Client: The target is a DUF3168 domain-containing protein from Enterobacteriaceae, possibly just one domain of it: MTEDDLYPLLASLAGGKVYPYVAPLGSDGQPSIAPPWVIFSIITNVAADVLCGQAESVVSVQVDVYSSAITEARTIRDMALDAVQMLKPESIVKTPGYETDLRYHRATLEFQLTV

The starting design is an antibody Fv: VH: QVQLLESGAVLARPGTSVKISCKASGFSLADHFMHWVKQRPGQGLEWIGGNIAAFDKRMYDPKFQGRVTITADTSTSTVFMELSSLRSEDTAVYYCARTDLIGLSYWGQGTLVTVSS VL: DIQMTQSPSSLSASVGDRVTITCKASQDIYKQLSWYQQKPEKAPKSLIYYKGINSDGVPSRFSGSGSGTDYTLTISSLQPEDFATYYCLQSNPYSNTFGGGTKVEIK

Predicted starting complex, target first:
Amino acid sequence: MTEDDLYPLLASLAGGKVYPYVAPLGSDGQPSIAPPWVIFSIITNVAADVLCGQAESVVSVQVDVYSSAITEARTIRDMALDAVQMLKPESIVKTPGYETDLRYHRATLEFQLTV
Amino acid sequence: QVQLLESGAVLARPGTSVKISCKASGFSLADHFMHWVKQRPGQGLEWIGGNIAAFDKRMYDPKFQGRVTITADTSTSTVFMELSSLRSEDTAVYYCARTDLIGLSYWGQGTLVTVSS
Amino acid sequence: DIQMTQSPSSLSASVGDRVTITCKASQDIYKQLSWYQQKPEKAPKSLIYYKGINSDGVPSRFSGSGSGTDYTLTISSLQPEDFATYYCLQSNPYSNTFGGGTKVEIK
């Protein structure tokens, strides 16, 4: 699983402001775009079953939604979860946050996929 | 403030190609998924495909795959749709639209393409 | 491909009536459904997205609901300006499919 497998499912969120790993940054090191925006990250985890010679890969995905309004951030996060349902996500975790320096709410979605 | 302005009406012969444009203003074209929608006279809406220039991604409905090409020129803030091997059933109004969240929130005025023998 | 069945294809109603339009998908679309209004000779206008969120400037008499395969647009008190054709659109997964449309005529 790569960014190319996930991005098309998320691409219409936040008016298309969907980025892997990091938002566009300005010269001050802060995001150069207006909220809302979405960040997604993919981490490959491998669980090996050496007793039977099989390997099962678990991929962890994190989706972060940034918005000036907490309800908008939560709505876009829930839309992200619905958008990825065809991948049959497991171990779903929803976490709120707030970026004090940016004065933006963050709504985080984490889930796992078995490859 | 957000505006999509399409190119003018086209009269075409069967078997030829047409390329229509959609000029965007009030937003950065590169960062938004852009769509094309067909409507034959007196008929419903039909999705053709779309693109997002920042990631060089294009998607097409299978019915149009192989006959349609969607491109963008971010320096002129313009998206293009080229439809080849024109048939009489391609006579329609063609809309460009921009997504917001999951919906198509902003629409061009439409471009009438007439295919006549 | 996901098929969208929209019903009714047309209806007539009086000002003040409650109007209900339905869309049924051939498979689960996970609430990724939007509604559009189109008046003659005009581009469509977004009404509702993500099954039930009103677009900017859309009156509260328009509401959307549903889940799974079954979705509904409701106009709680029909107004003269609501004469139009209405379309649903599903956006899951990479392709999009419009319903066939519902023409609403005011008596």

How does it sit?

Consultant: Every structure and binding outcome here is predicted from a modeled interface, not measured. H: and L: mark the binder's heavy and light chains, target residues have no prefix, and numbering is sequential along each chain.

CDR-H1 lies against A11 and G15, CDR-H2 against Y7 and the V18 to P20 strand, and CDR-H3 against I76 and M79. The light chain covers the helical stretch from D78 to M86 and reaches P8 and L9.

Client: What about L:Q32Y with L:Y50E? The glutamine touches A83, while the tyrosine rests on M79 and hydrogen-bonds to D82 and the D78 backbone.

Consultant: The pair is predicted to be harmful. No reliable pose emerges, though glutamate might be repelled by D78 and D82.

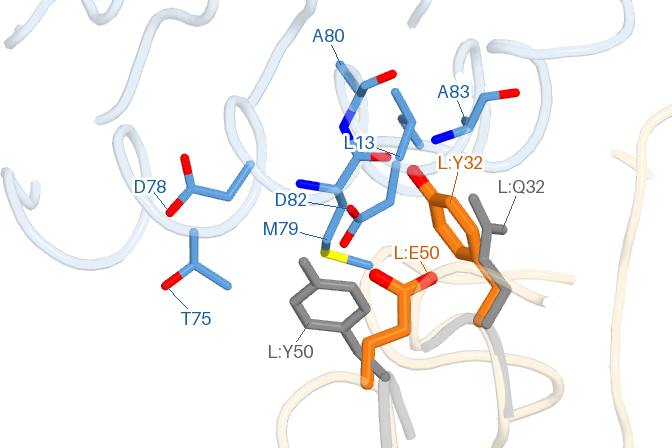
L:Q32Y and L:Y50E are overlaid on the earlier pose near D78, M79, D82 and A83, with old side chains gray, new ones orange and target residues blue. Only one of the repeated predictions is pictured each time, with dashes for its possible hydrogen bonds; a bond that most other predictions lack is treated as absent in the text.

Client: And L:Q32Y alone, beside A83?

Consultant: It is inferior by the score. Tyrosine may fit poorly there, but the pose is too uncertain to say why.

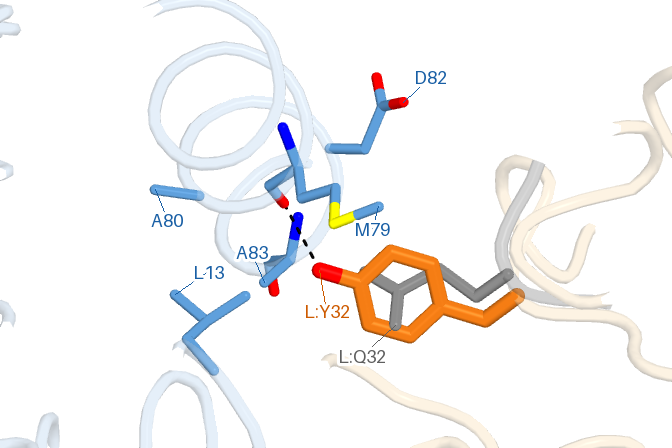
L:Q32Y is shown with M79, D82 and A83.

Client: How does L:Y50F fare, where the tyrosine bonds to D78 and D82?

Consultant: It is predicted to be harmful, with no dependable pose. Keeping the ring without its hydroxyl may leave nearby polar groups covered but unpartnered.

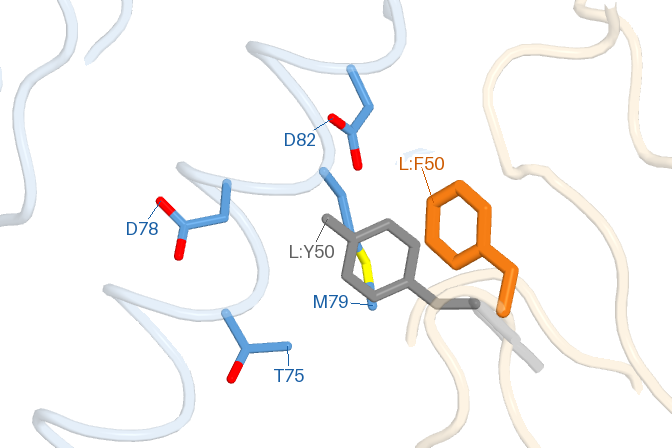
L:Y50F appears beside T75, D78, M79 and D82.

Client: Take H:K57Y with H:L101F. The lysine forms a salt bridge with D4 and touches Y7, and the leucine meets I76.

Consultant: This candidate is far superior by the score and becomes the parent sequence, on which further substitutions are made. H:Y57 gives up the salt bridge and lies against Y7 and P8, while H:F101 reaches E72 and I76. Elsewhere, H:D31 hydrogen-bonds to Y19, H:F33 forms a backbone bond with G15, and H:I52 meets A11. The rings probably cover these helical surfaces better, though neither can take the credit alone.

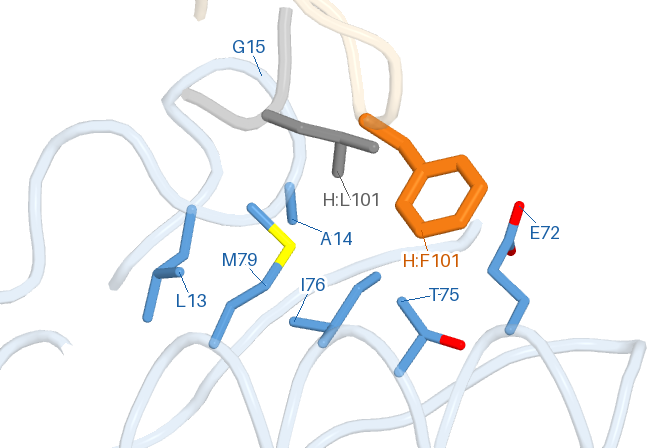
H:L101F is shown among A14, E72, I76 and M79.

Client: What of L:Y30R with L:P93V? The tyrosine lies on D82 and Q85, the proline on L9 and A83.

Consultant: Together they are predicted to be very harmful, and the binder cannot be placed reliably. Lost ring packing or a loosened CDR-L3 could contribute.

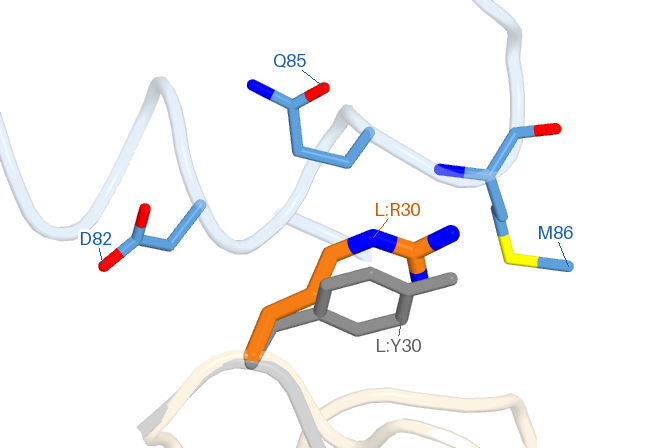
L:Y30R appears with D82, Q85 and M86.

Client: And H:Y57W with H:T99V? The tyrosine covers Y7 and P8, and the threonine hydrogen-bonds to the G15 backbone.

Consultant: By the score, that is inferior. H:W57 keeps only P8, and H:V99 just grazes S12. The H:D31 bond to Y19 goes, as does H:F33's packing. Valine lacks threonine's hydroxyl, which may matter, but the bulkier tryptophan could also be responsible.

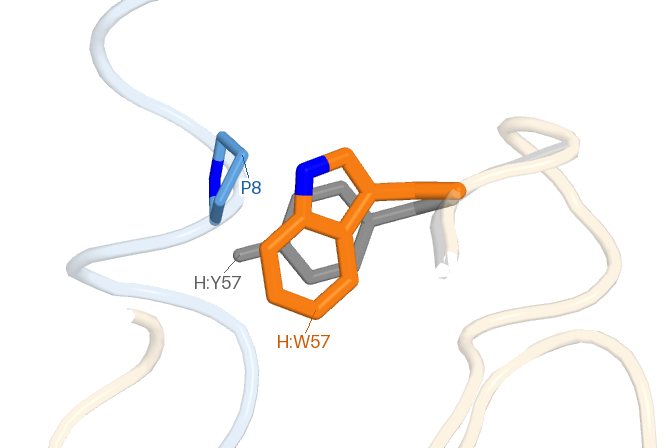
H:Y57W is shown at P8, with the old binder overlaid on the new pose.

Client: Consider H:D31A with L:I53L. The aspartate bonds to Y19, and the isoleucine only brushes T75.

Consultant: They are predicted to be very harmful. No trustworthy pose results, so losing the Y19 bond is only a possible cause.

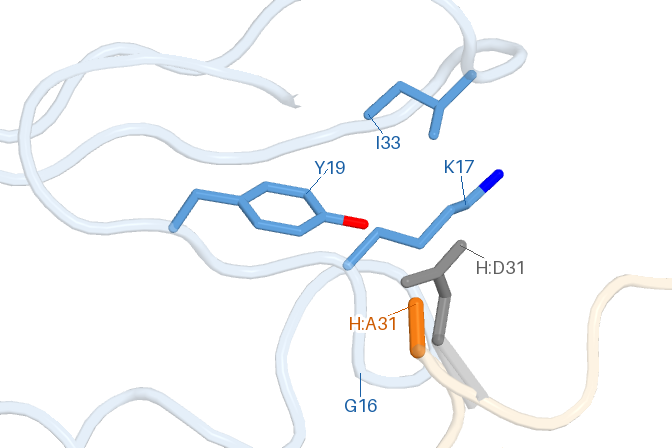
H:D31A is overlaid on the earlier pose near K17 and Y19.

Client: What does H:F33K do? That phenylalanine sits on A11 and S12, its backbone bonded to G15.

Consultant: It is far inferior by the score and leaves the pose unresolved. A flexible, charged lysine presumably cannot replace a flat ring over such small residues.

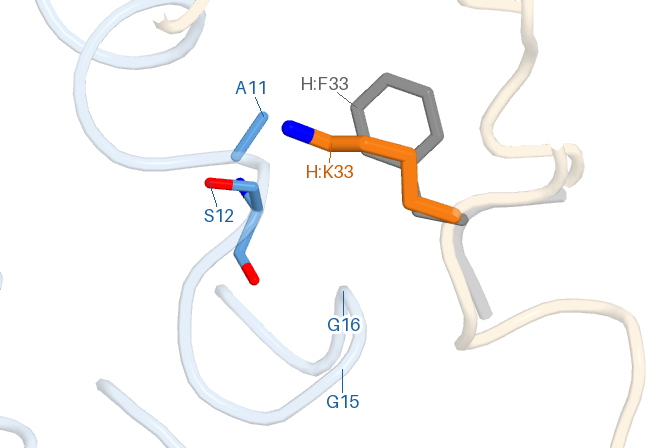
H:F33K is overlaid on the earlier pose beside A11, S12 and G15.

Client: How about H:D31S with H:I52Y, changing the residues that bond to Y19 and touch A11?

Consultant: This pair is predicted to be very harmful, without a reliable pose. Serine may not reach Y19, or tyrosine may crowd the space by A11.

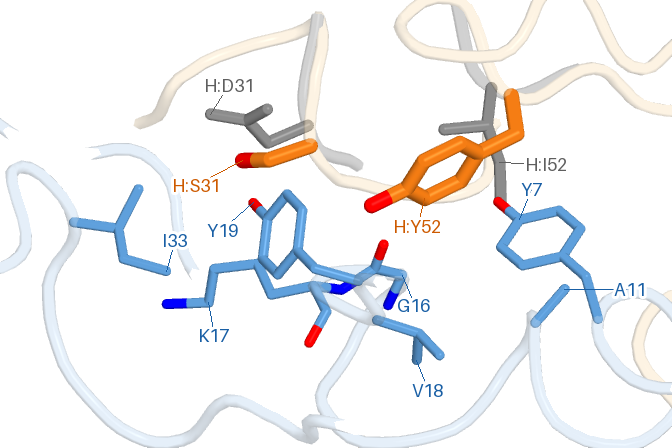
H:I52Y and H:D31S are overlaid on the earlier pose near Y7, A11, K17 and Y19.

Client: And L:Y30D, replacing the ring on D82 and Q85?

Consultant: By the score it is far inferior. The pose is uncertain, but since the arginine candidate also fares badly, losing the ring may matter beyond any repulsion from D82.

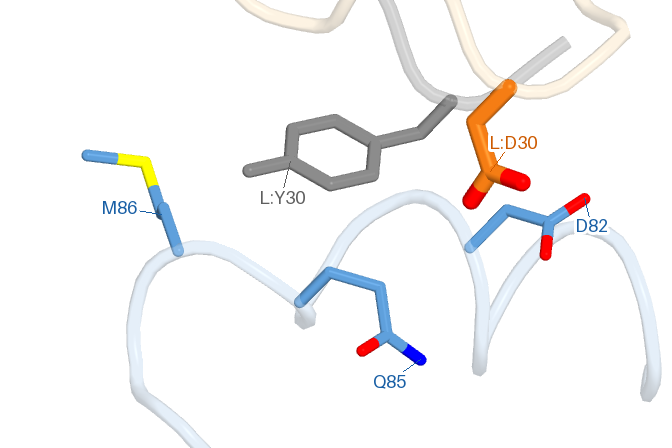
L:Y30D is shown with D82, Q85 and M86.

Client: Suppose H:F33Y comes with L:Y50P. The phenylalanine covers A11 and S12, and the tyrosine spans T75, D78, M79 and D82.

Consultant: The combination is predicted to be harmless but no gain, so it is not kept. H:Y33 preserves the phenylalanine's contacts, while L:P50 hardly reaches M79. L:Y30 shifts from D82 to M86, L:Q32 meets A83, and L:K31 forms a salt bridge with D82. That rearrangement may offset the lost tyrosine.

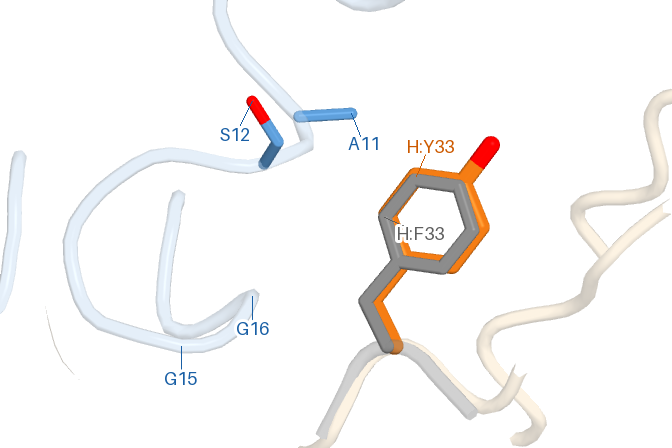
H:F33Y appears beside A11, S12 and G15.

Client: What about L:Q32F? The glutamine currently hydrogen-bonds to the M79 backbone.

Consultant: It is predicted to be helpful and joins the parent sequence. The ring lies across M79, D82 and A83. L:K31 pairs with D82, L:Y49 meets M79, and H:F55 meets P20. This patch seems to suit a nonpolar ring. Tyrosine's hydroxyl may be the trouble in L:Q32Y, although that candidate has a different parent sequence.

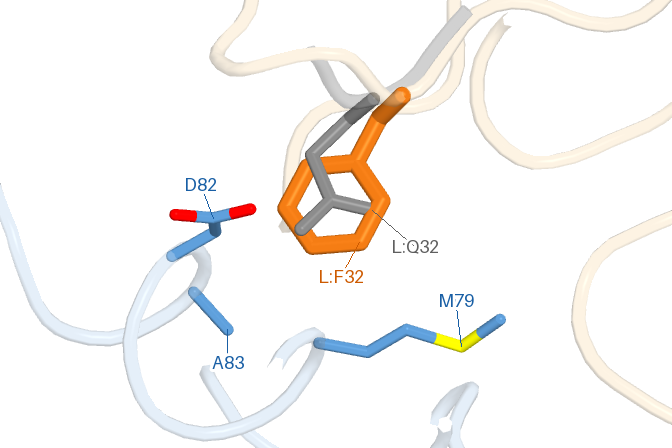
L:Q32F is shown with M79, D82 and A83.

Client: And H:T99H, where the threonine now simply rests against G15?

Consultant: It is superior by the score and is carried forward. Histidine touches S12 and hydrogen-bonds to its backbone, plausibly anchoring CDR-H3 to that loop. H:F101 gains A14 and L:Y50 gains packing against D78, although the L:K31 salt bridge and the L:Y49 contact lapse.

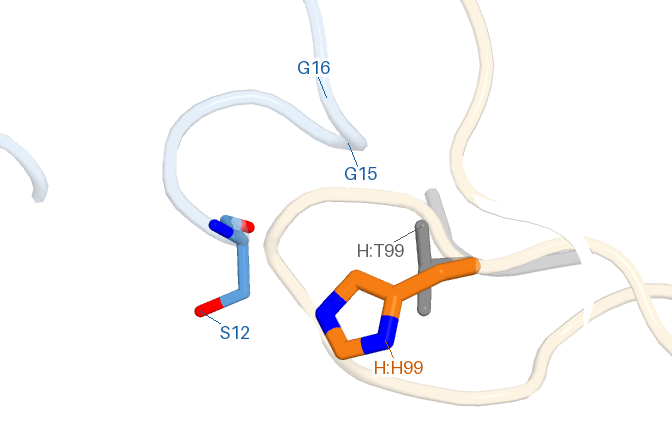
H:T99H appears with S12, G15 and G16.

Client: Does H:I102N matter? The isoleucine has no consistent target contact at this point.

Consultant: It is predicted to be harmless, and the parent sequence stays as it is. Asparagine finds no lasting partner either, which probably explains the tie. L:K31 regains D82 while L:Y50 loses T75.

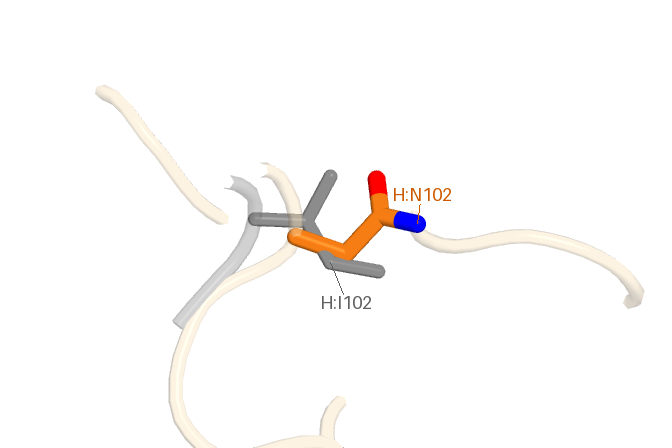
H:I102N is shown with no target residue close enough to draw.

Client: What about H:H32Y with H:D100G? Both old residues skim G15, and the histidine also skims K17.

Consultant: That candidate is inferior by the score. H:Y32 lies on G15 and K17 and hydrogen-bonds to K17, while H:G100 makes a backbone bond to G15. However, H:H99 loses its bond to S12, and L:Y50 its packing against D78. Those losses or glycine's flexibility may outweigh the gains, but the contacts do not settle it.

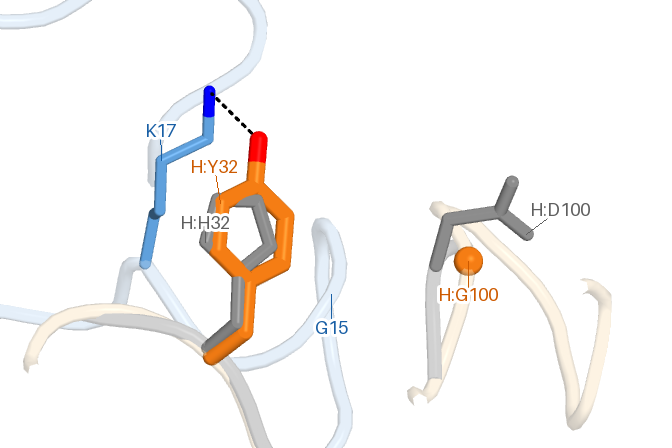
H:H32Y and H:D100G appear beside G15 and K17.

Client: And H:F101K with L:Y50R? The phenylalanine touches A14, E72 and I76, and the tyrosine lies along the helix from T75 to D82.

Consultant: They are predicted to be very harmful, with no credible pose. Positive charges look suited to E72, D78 and D82, but apparently cannot replace the packing around I76 and M79.

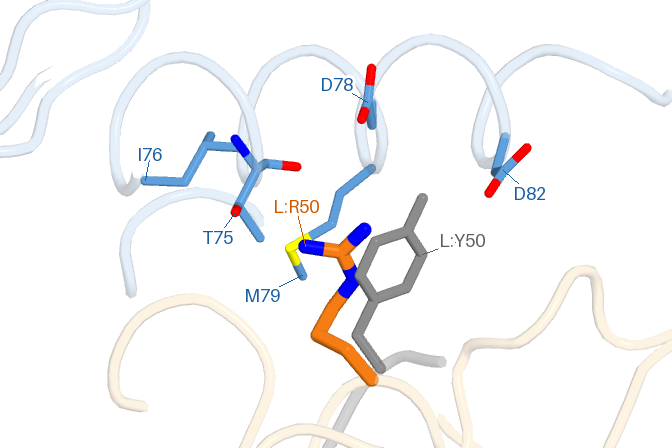
L:Y50R is overlaid on the earlier pose near T75, D78, M79 and D82.

Client: Take H:F55M, H:H99S, H:F101I and H:S105A together. H:F55 covers Y7, Y19 and P20, H:H99 bonds to S12, H:F101 meets A14, E72 and I76, and H:S105 has no stable contact.

Consultant: The set is predicted to be helpful, and all four enter the parent sequence. H:M55 keeps Y7 and Y19, H:S99 hydrogen-bonds to the G15 backbone, and H:A105 still lacks a partner. H:I101 makes backbone bonds with A14 and G15 while lying against E72, I76 and M79. H:I52 gains G16, H:I102 gains S12, and the L:K31 salt bridge returns. Smaller side chains may let CDR-H3 settle closer to the target loop, though no single substitution is isolated.

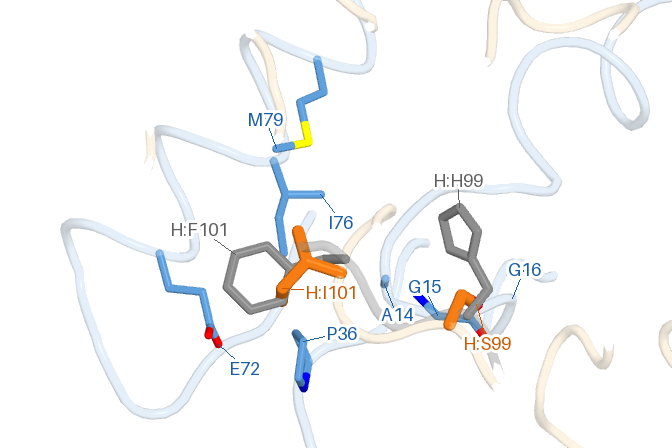
H:F101I and H:H99S are shown with A14, G15, E72, I76 and M79.

Client: How about H:H32L, H:I101Y, H:I102Y and L:I53T? H:H32 touches K17, H:I101 bridges that loop and the helix, H:I102 meets S12 and M79, and L:I53 brushes T75.

Consultant: By the score, this is inferior. H:L32 touches G15 and K17. H:Y101 meets A14, P36, E72 and I76 but lacks the backbone bonds, H:Y102 only grazes E72 and T75, and L:T53 has no stable contact. The H:S99 hydrogen bond and the L:K31 salt bridge also go. The larger rings may push CDR-H3 off the loop.

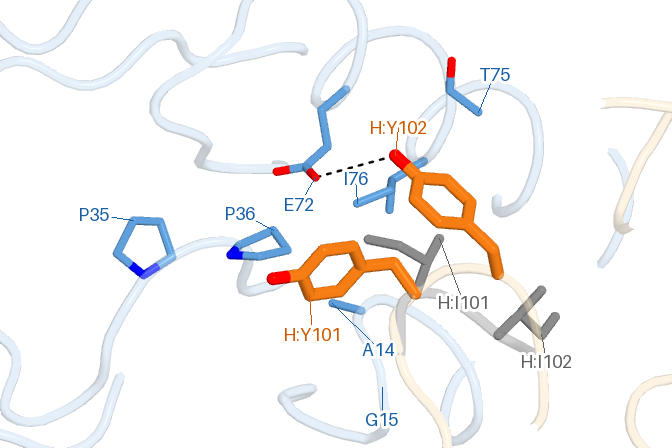
H:I101Y and H:I102Y appear among A14, P36, E72, T75 and I76.

Client: Which design comes out best overall?

Consultant: The one carrying H:F55M, H:K57Y, H:T99S, H:L101I, H:S105A and L:Q32F. It is far superior to the start by the score, and its interface is predicted with confidence.

Its sequence is: VH: QVQLLESGAVLARPGTSVKISCKASGFSLADHFMHWVKQRPGQGLEWIGGNIAAMDYRMYDPKFQGRVTITADTSTSTVFMELSSLRSEDTAVYYCARSDIIGLAYWGQGTLVTVSS VL: DIQMTQSPSSLSASVGDRVTITCKASQDIYKFLSWYQQKPEKAPKSLIYYKGINSDGVPSRFSGSGSGTDYTLTISSLQPEDFATYYCLQSNPYSNTFGGGTKVEIK

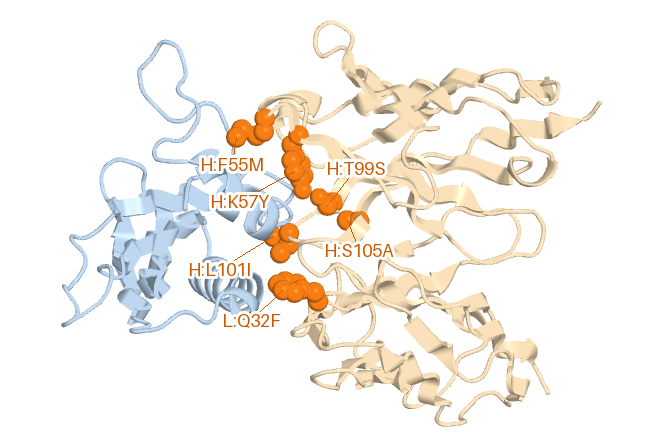
The whole final complex shows the target in pale blue and the binder in pale orange, with side chains that differ from the start as orange spheres.

Client: So what does this target want from a binder?

Consultant: The predictions favor packing on the helical surfaces together with hydrogen bonds to the backbone of the S12 to G15 loop. On the heavy chain, that means an aromatic ring at H:33 over A11 and S12, tyrosine at H:57 over Y7 and P8, and nonpolar side chains at H:52 and H:55. H:99 does best with a side chain that can hydrogen-bond, and H:101 with a hydrophobic one against I76.

On the light chain, they favor tyrosine at L:30 and L:50 and phenylalanine at L:32, covering the surface around M79 and D82, with L:K31 supplying a salt bridge.

They disfavor swapping interface rings for charged residues, even near the target's acids, and they disfavor tyrosine at L:32 and phenylalanine at L:50. Replacing H:D31 or crowding CDR-H3 with tyrosines also looks risky, although that evidence comes only from combined substitutions.